# A nanobody against a Rieske domain-containing protein

A tryptophan sits on a loop of our target, a Rieske domain-containing protein from Pseudomonadota, and the nanobody we start with gathers around it. Every structure here, and every change in binding, comes from computation and not from experiment.

The target's sequence is: MSDWTPIGNRDQVAPEWPLAATVGTLAIGVYEVDGALHAIEDICPHAQARLSEGFIEGCEVECPLHNAVFDVTSGKHLRGEPCRDVKTFAVRVVDGRVEVQAPG

Our starting nanobody, 118 residues long, is: QVQLQESGGGLVQAGGSLRLSCAASGYTFSTNPMGWYRQAPGKEREFVAAISSYGITNYADSVKGRFTISRDNAKNTVYLQMNSLKPEDTAVYYCAAKVLGRNYVTYWGQGTQVTVSS

Predicted starting complex, target first:
């Protein structure tokens, strides 16, 4: 069972500029889509790049190094360089803080 | 200590241009993303543009095609070139840095006023 980990404040997340953090050994990025927050792995499976520093359009993020595109709401690989889907994590806002729950 | 110092704001007529600069110190500039926010009187601070450590840029829809964010890692400086300015661009513009420690921490500059007259 995983506990909730605070990783930053809600005002650090914008639709065009997500929030990255490390929880234990997991790199996680938090994205805003239509006012709701979504958390996915931040390291691109294809290369050692931070997805949260890639191109963002709507619910999609493109890896800055290898044109792989992921849906941030589901973690699914959509197109570009073949690679696995990224994992998703539960995310919530408590007293203005963004918290994520990594799997145990 | 992380310090961010904006410059280049001022009064300009609609249709004009301004270039904002933000000098950064106290951290490793080249490996951390930078951005610009703005706040008009009576409104919430809103995102304008960001540039990643990879050079990837993202813009708010309201400024796409008119504003260009860039960075010069040799000078530890991020820029915002603002063209075709409109009265609705009037705001205090803040430089922002997301600096990696355990998590990314956002640091803000003091802001520079941009006023666009009609």
């Amino acid at each position: 069972m995983s506990d909730w980990t605070p990783i930053g404040n809600r005002d650090q997340v914008a639709p065009e500029w997500p929030l990255a953090a490390t929880v234990g050994t997991l790199a996680i990025g938090v994205y805003e889509v239509d006012g709701a927050l979504h958390a996915i792995e931040d390291i691109c499976p294809h290369a050692q790049a931070r997805l949260s520093e890639g191109f963002i359009e709507g619910c999609e993020v493109e890896c800055p190094l290898h044109n792989a595109v992921f849906d941030v709401t589901s973690g699914k690989h959509l197109r570009g360089e073949p690679c696995r889907d990224v994992k998703t994590f539960a995310v919530r806002v408590v007293d203005g803080r963004v918290e994520v729950q990594a799997p145990g | 200590q992380v310090q961010l110092q904006e410059s280049g704001g001022g009064l300009v007529q609609a249709g004009g241009s301004l270039r904002l600069s933000c000098a950064a110190s106290g951290y490793t500039f080249s490996t951390n993303p930078m951005g610009w926010y703005r706040q008009a009187p009576g409104k919430e601070r809103e995102f304008v543009a960001a540039i990643s450590s990879y050079g990837i840029t993202n813009y708010a829809d309201s400024v796409k095609g008119r504003f260009t964010i860039s960075r010069d890692n040799a000078k530890n400086t991020v820029y915002l070139q603002m063209n075709s300015l409109k009265p609705e661009d009037t705001a205090v513009y803040y430089c922002a840095a997301k600096v990696l420690g355990r998590n990314y921490v956002t640091y803000w500059g003091q802001g520079t006023q941009v006023t666009v007259s009609s």

We number straight along each chain, without an antibody scheme. The tryptophan is the target's Trp17, and against it lie the binder's Pro33, Tyr37, Phe47, Ala50, Ala96 and Lys98. To one side, CDR2 meets the target's Glu53 and Pro64. To the other, CDR3 reaches the target's Ala20 to Thr22. Each candidate carries one or more swaps in the binder and is compared with the baseline, the best design so far.

## The surface facing Trp17

We begin with G35D/Y59R, which is predicted to bind far more weakly than the start. The binder's Gly35, in CDR1, only grazes the target's Trp17, and its Tyr59, in CDR2, only grazes the target's Glu16. The candidate has no reliable modelled pose, so we cannot read new contacts. A carboxylate pressed against the indole ring is a plausible liability.

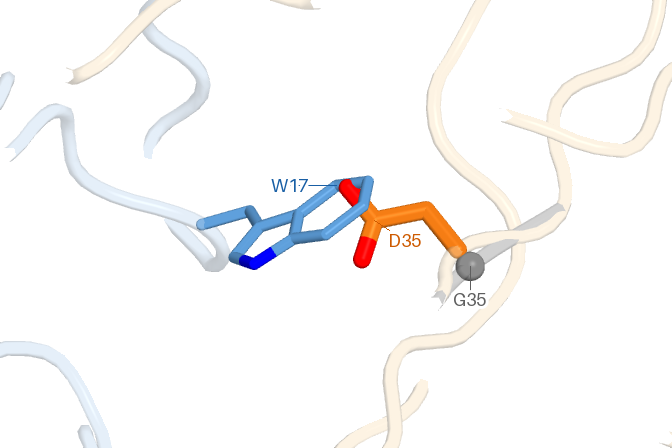
G35D beside the target's Trp17, laid onto the earlier pose, with the old side chain gray, the new one orange and target residues blue. Dashes in these pictures mark polar contacts in a single prediction; the discussion ignores those that don't recur across predictions.

G35I/Y59K/N103D also scores far below the baseline. The binder's Asn103, in CDR3, normally rests against the target's Ala21 and hydrogen-bonds to the backbone of Thr22. Aspartate lacks the amide's hydrogen-bond donor, but with no dependable pose we cannot apportion blame.

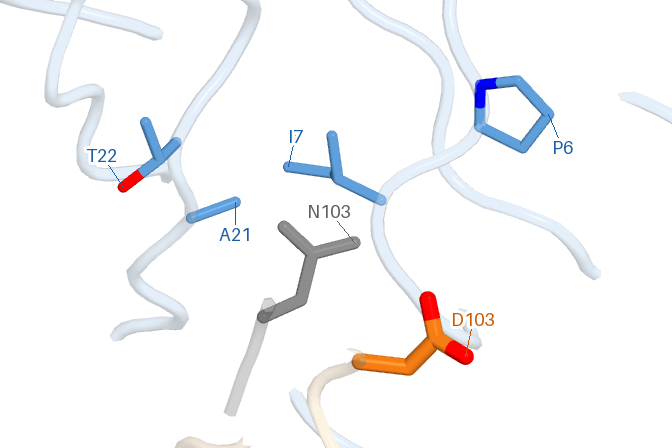
N103D laid onto the earlier pose, near the target's Ile7, Ala21 and Thr22.

Now take G35T alone. It is expected to be a much weaker binder, again without a trustworthy pose. This isolates position 35, where even a modest side chain is costly. We can infer that glycine leaves room that the target's Trp17 needs, which would fit the aspartate and isoleucine results too.

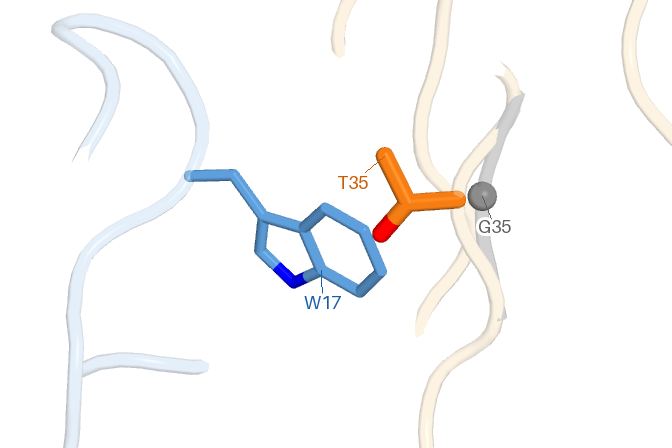
G35T laid onto the earlier pose, next to the target's Trp17.

## CDR3 and its neighboring loops

Y104G is predicted to bind more tightly. The tyrosine, in CDR3, lies against the target's Ala20 and Arg50 and hydrogen-bonds to that arginine. Glycine gives this up and makes a backbone-to-backbone hydrogen bond with the target's Ile7, while the binder's Ser53 picks up a bond to Arg50. Losing the ring apparently lets the loop settle against the target's strand. This becomes our baseline.

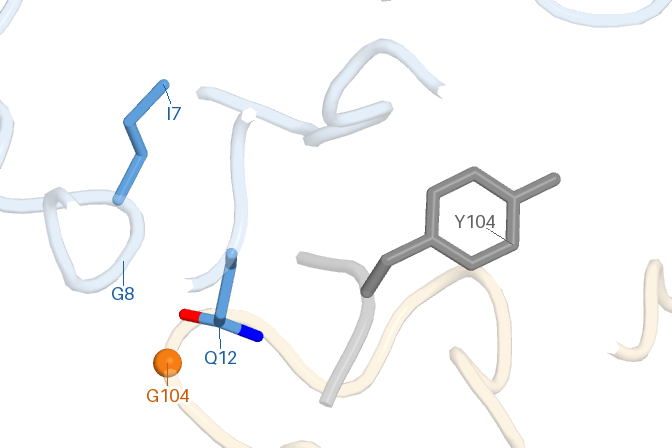
Y104G with the target's Ile7, Gly8 and Gln12, the old binder laid onto the new pose.

With L100Y/G101L, both in CDR3, we expect a weaker binder. The binder's Leu100 touches the target's Arg50, and tyrosine adds Ala20 and Glu53, with a hydrogen bond to the glutamate. Position 101 makes no lasting contact either way. However, the binder's Thr31 and Ser53 lose their bonds to Arg50, and its Asn103 leaves Ala21. Those losses may outweigh the local gain, so we keep the baseline.

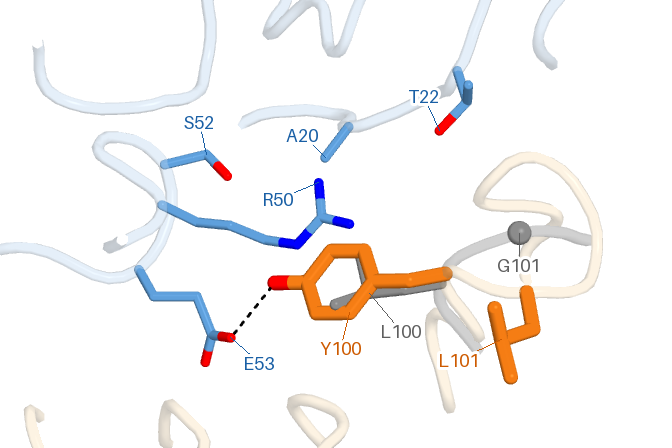
L100Y/G101L near the target's Ala20, Arg50 and Glu53.

T31N/G104R falls far below the baseline and cannot be placed with confidence. The binder's Thr31, in CDR1, and Gly104 both bond through their backbones, to the target's Arg50 and Ile7 respectively. A long arginine may not fit where the loop lies so close, though the swaps are not tested separately.

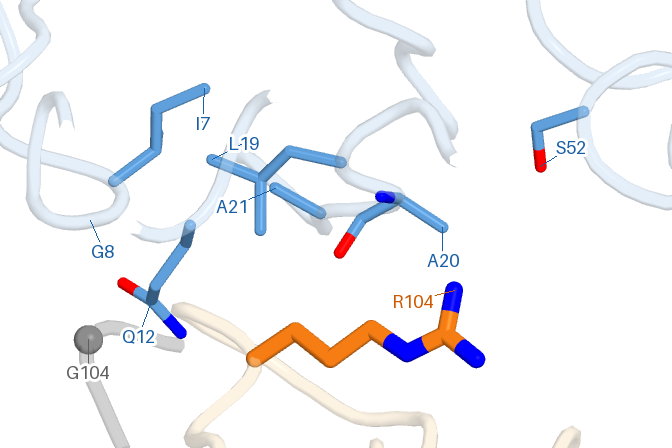
G104R laid onto the earlier pose, among the target's Ile7, Gln12, Leu19 and Ala20.

Next comes I56V/L100Y, which scores above the baseline and replaces it. In CDR2, valine keeps the isoleucine's contacts with the target's Gly54 and Phe55 and also meets Pro64. The binder's Tyr100 leans on the target's Arg50, as leucine did, and its Ser53 loses the bond to that arginine. The shorter valine may seat more snugly, but neither swap can claim the gain alone.

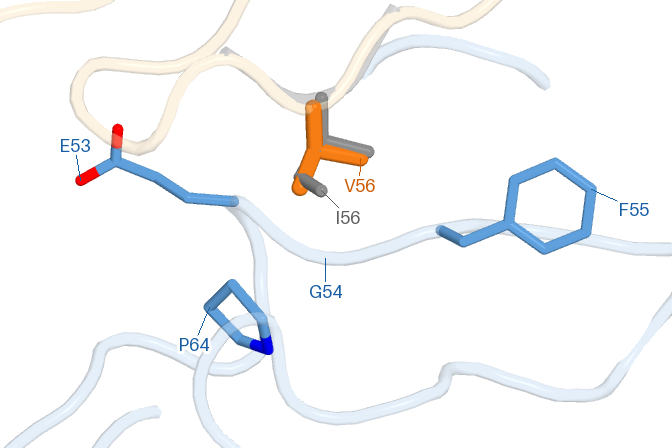
I56V with the target's Gly54, Phe55 and Pro64.

## Across the three CDRs

For T31S/G35R/Y54S/Y100N, the prediction is much weaker binding, with no settled pose. The binder's Thr31 by now only brushes the target's Arg50, but the swaps also remove the ring of Tyr100 from that arginine, and the ring of CDR2's Tyr54 from the target's Ala49, Glu53, Pro64 and Leu65. Arginine at 35, crowding the target's Trp17, could be enough by itself.

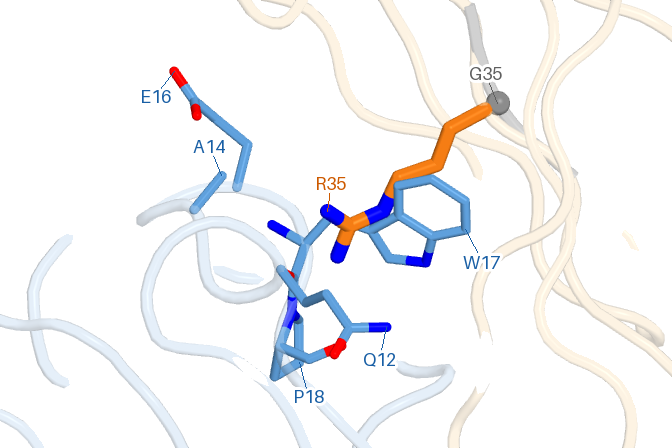
G35R laid onto the earlier pose, near the target's Glu16, Trp17 and Pro18.

G35L/A50F/N103V/T106N is likewise expected to be a far weaker binder, and its pose is uncertain. Leucine at 35 and phenylalanine at CDR2 position 50 both add bulk beside the target's Trp17, the likeliest trouble. The CDR3 swaps also put at risk the hydrogen bonds from the binder's Asn103 to the target's Thr22 and from its Thr106 to Gln12.

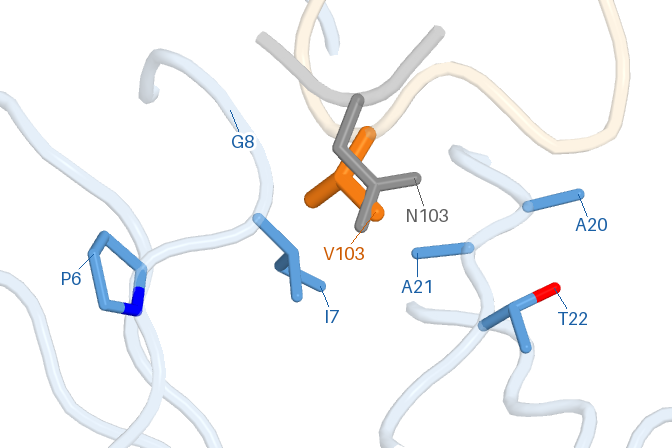
N103V laid onto the earlier pose, beside the target's Ile7, Ala21 and Thr22.

T57H/N58G, in CDR2, scores about level with the baseline, which stays. Position 57 loses a faint touch on the target's Phe55. The binder's Asn58 lies against the target's Glu16 and bonds to the backbone of Gly54 and Ile56, whereas glycine merely skims Glu16. Some nearby packing goes too. In exchange, the binder's Tyr37 bonds to the target's Asp11 backbone, its Tyr59 backbone bonds to Glu16, and its Lys64 forms a salt bridge with Glu16. Gains and losses seem to cancel.

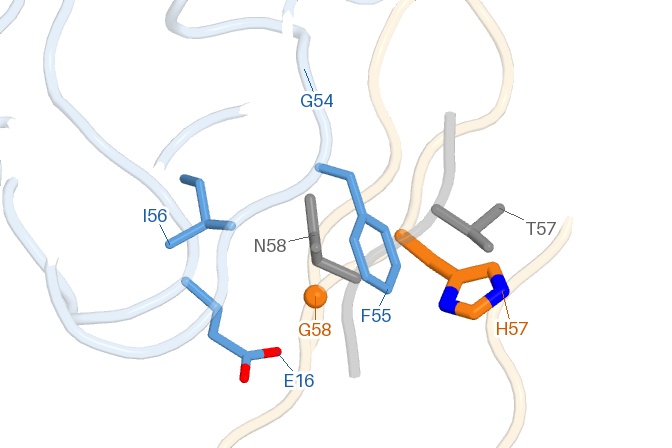
N58G/T57H with the target's Glu16, Gly54, Phe55 and Ile56.

Y59W/N103G/V105T is predicted to bind more weakly. Tryptophan at 59 stays as marginal as tyrosine, and CDR3 position 105 loses its light touch on the target's Gln12. Glycine at 103 gives up the Ala21 contact and the Thr22 bond, and hardly reaches the target's Ile7. The binder's Gly104 also loses its bond to Ile7, and its Asn58 the bond to Gly54. Although the binder's Tyr100 gains the target's Ala20 and Glu53, the loosened loop probably costs more.

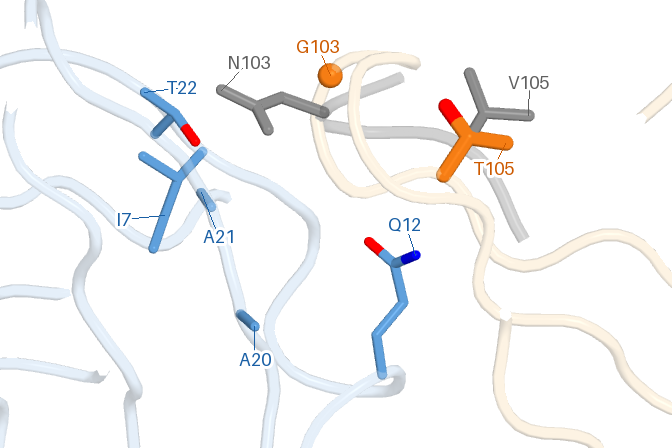
N103G/V105T near the target's Ile7, Gln12, Ala21 and Thr22.

S53A/Y54L/Y59V/G104T is expected to be a stronger binder, and we carry it forward. In CDR2, alanine at 53 keeps the backbone bond to the target's Glu53 but lacks serine's hydroxyl bond. Leucine at 54 holds the target's Pro64 and Leu65 while releasing Ala49 and Glu53, and valine at 59 remains peripheral.

CDR3 rearranges. The binder's Thr104 trades the Ile7 bond for hydrogen bonds to the target's Gln12 and Ala20 backbone, and nestles against Leu19. The binder's Asn103 loses its contacts, while its Tyr100 gains Ala20 and a bond to Glu53. The loop seems to have another workable seat, though the credit belongs to the whole set.

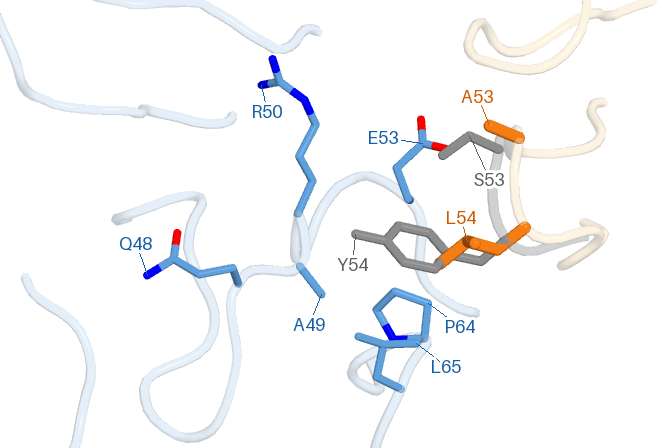
Y54L/S53A with the target's Ala49, Glu53, Pro64 and Leu65.

## Position 98 and the backbone around Trp17

A50V/K98F scores far below this baseline and yields no credible pose. The binder's Lys98, in CDR3, lies along the target's Trp17 and hydrogen-bonds to the backbone of Gln12, Trp17 and Pro18. Phenylalanine cannot donate those bonds, and valine at 50 may crowd the indole.

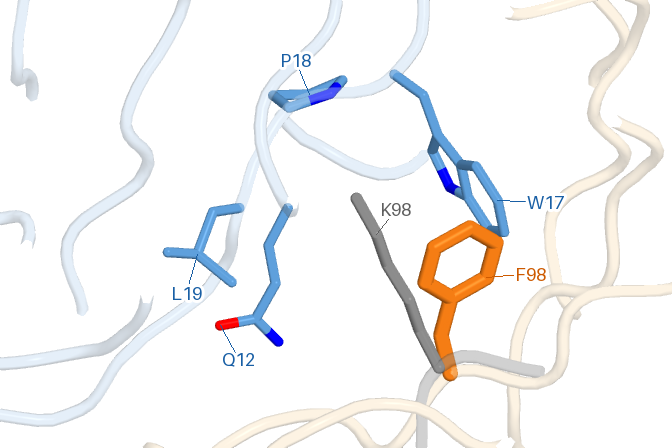
K98F laid onto the earlier pose, near the target's Gln12, Trp17 and Pro18.

Much weaker binding is also predicted for K98I/Y100E, whose placement is unresolved. Isoleucine again removes the donor at 98. Glutamate replaces the ring that bonds to the target's Glu53, potentially bringing like charges together. Either could matter.

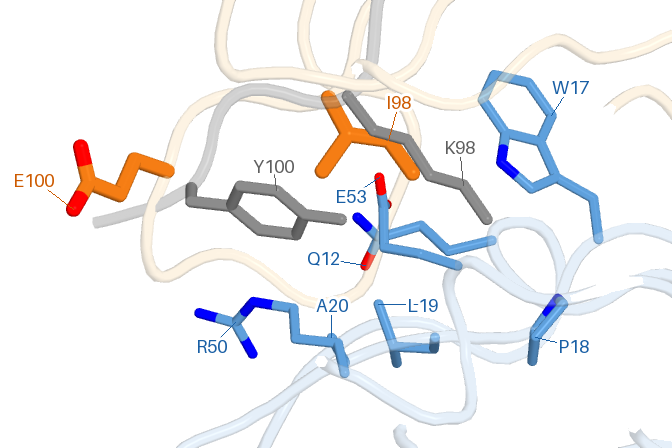
K98I/Y100E laid onto the earlier pose, with the target's Trp17, Pro18, Arg50 and Glu53.

A53S/K98R/T104G is predicted to bind more tightly and becomes the baseline. Serine restores the side-chain bond to the target's Glu53, glycine recovers the Ile7 bond, and the binder's Asn103 returns to Ala21 and Thr22. Arginine at 98 bonds to the target's Gln12 and Pro18 backbone, no longer to that of Trp17, and lies against both Gln12 and Trp17. Its guanidinium plausibly preserves lysine's role as a donor. The set gains even though the binder's framework Asp61 now sits near the like-charged Glu16 of the target.

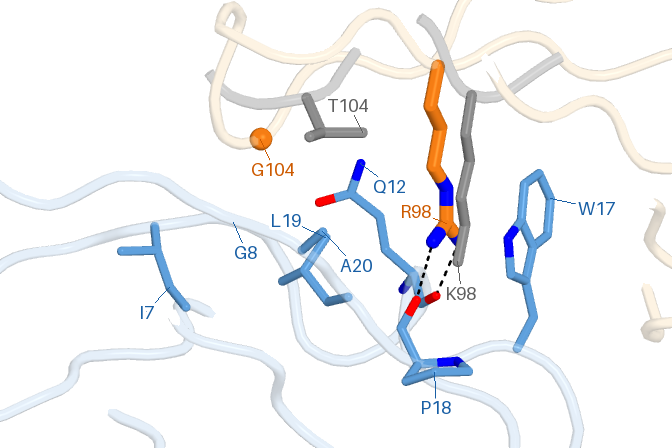
K98R/T104G with the target's Ile7, Gln12, Trp17 and Pro18.

## The side facing Glu53

With S52I/S53E, in CDR2, we expect a much weaker binder. Isoleucine at 52 still touches the target's Glu53 but loses serine's bond to its backbone. At 53, hydrogen bonds give way to one glutamate facing another. The binder's Asn58 also shifts its bonding from the target's Gly54 and Ile56 to Glu16. Repulsion and lost bonds are the likely causes.

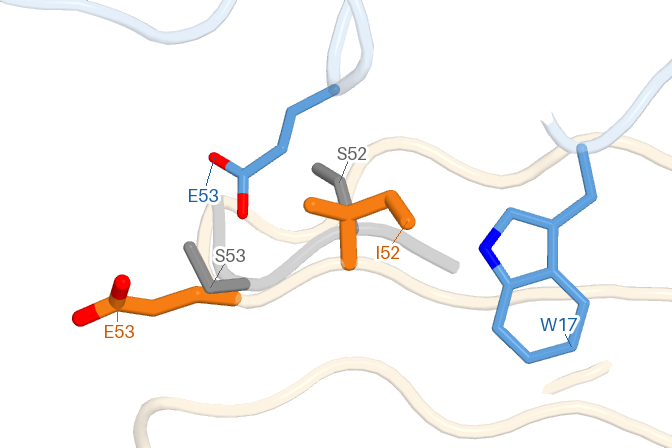
S52I/S53E with the target's Trp17 and Glu53.

S53D/Y100L/G104D/T106I lands far below the baseline. Aspartate at 53 again sets a negative charge beside the target's Glu53, and both the binder's Ser52 and position 100 lose their bonds to that residue. Isoleucine at 106 touches the target's Gln12 but no longer bonds to it. Aspartate at 104 keeps the Ile7 bond and gains a salt bridge to the target's Arg97, evidently too little to compensate.

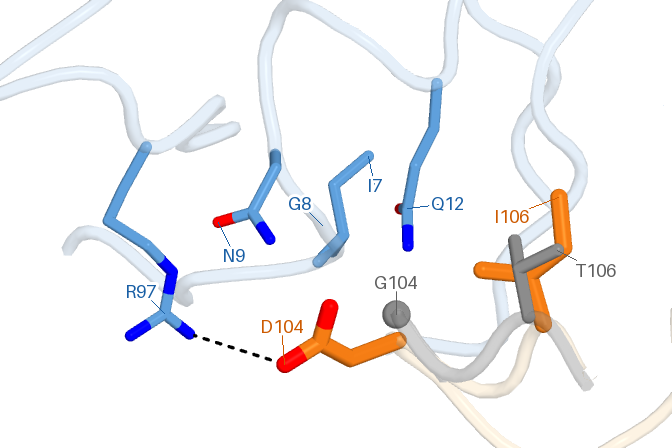
G104D/T106I near the target's Ile7, Gly8, Gln12 and Arg97.

L54I/R98Y/N103V/G104Y is predicted to bind far more weakly, with no pose we can trust. It alters the binder's contact with the target's Pro64 and Leu65, replaces the arginine bonded to the backbone around Trp17, removes the amide bonded to Thr22, and returns a ring to 104. The changes at 98 and 104 echo earlier results, but we cannot separate them.

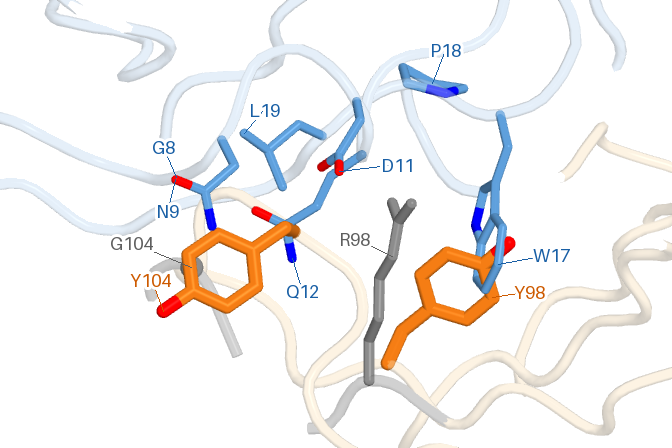
R98Y/G104Y laid onto the earlier pose, near the target's Gln12, Trp17, Pro18 and Leu19.

S53G scores below the baseline. Glycine loses both the side-chain and backbone bonds to the target's Glu53, and the binder's Ser52 loses its bond as well. Alanine kept the backbone bond here, so glycine's flexibility may cost us something beyond the missing hydroxyl.

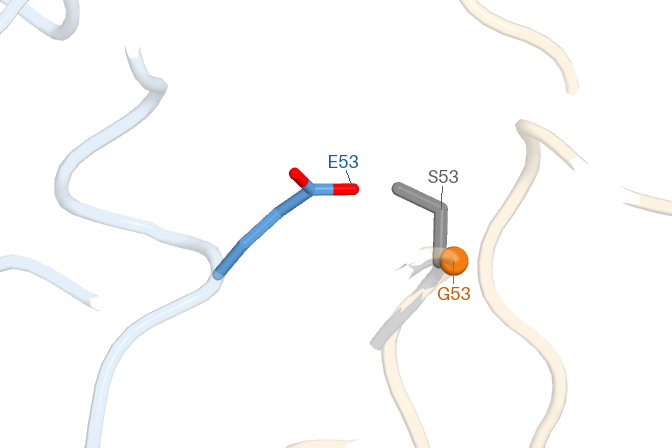
S53G beside the target's Glu53.

## What the target wants

Our best design is the baseline reached with A53S/K98R/T104G. Relative to the start it carries Y54L/I56V/Y59V/K98R/L100Y/Y104G, and it is predicted to bind far more tightly, with a confidently modelled interface.

Its sequence is: QVQLQESGGGLVQAGGSLRLSCAASGYTFSTNPMGWYRQAPGKEREFVAAISSLGVTNVADSVKGRFTISRDNAKNTVYLQMNSLKPEDTAVYYCAARVYGRNGVTYWGQGTQVTVSS

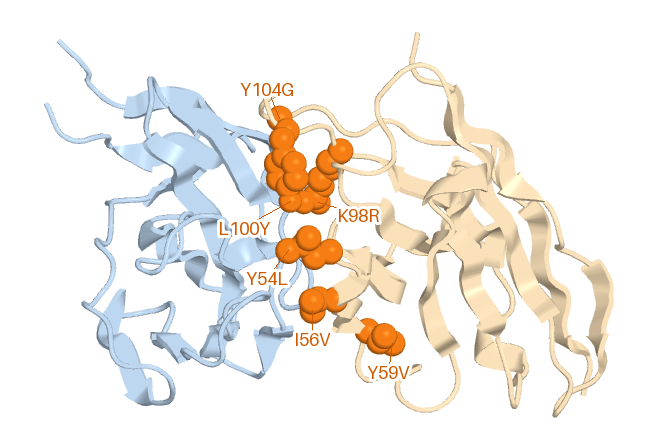
The final complex, with the target pale blue, the binder pale orange and side chains that differ from the start as orange spheres.

The predictions favor a binder that leaves room for the target's Trp17, with Gly35 and a small Ala50 among Pro33, Tyr37, Phe47 and Ala96. At 98 they favor lysine or arginine, long enough to lie along the indole and donate hydrogen bonds to the surrounding backbone.

Facing the target's Glu53, they favor small, neutral hydrogen-bonding residues, the binder's Ser52 and Ser53, with Tyr100 reaching in from CDR3. The binder's Leu54 and Val56 suit the nonpolar patch around the target's Pro64. At the other edge, glycine at 104 lets the backbone pair with the target's Ile7, supported by the binder's Asn103 and Thr106, and threonine at 104 is workable in combination. The binder's positions 57 to 59 look more forgiving.

The predictions argue against any of the side chains tried at 35, and against glycine or a negative charge at 53. Less directly, because those swaps come with others, they also discourage bulk at 50 and hydrophobic or aromatic residues at 98. At 104, they favor leaving out a large ring.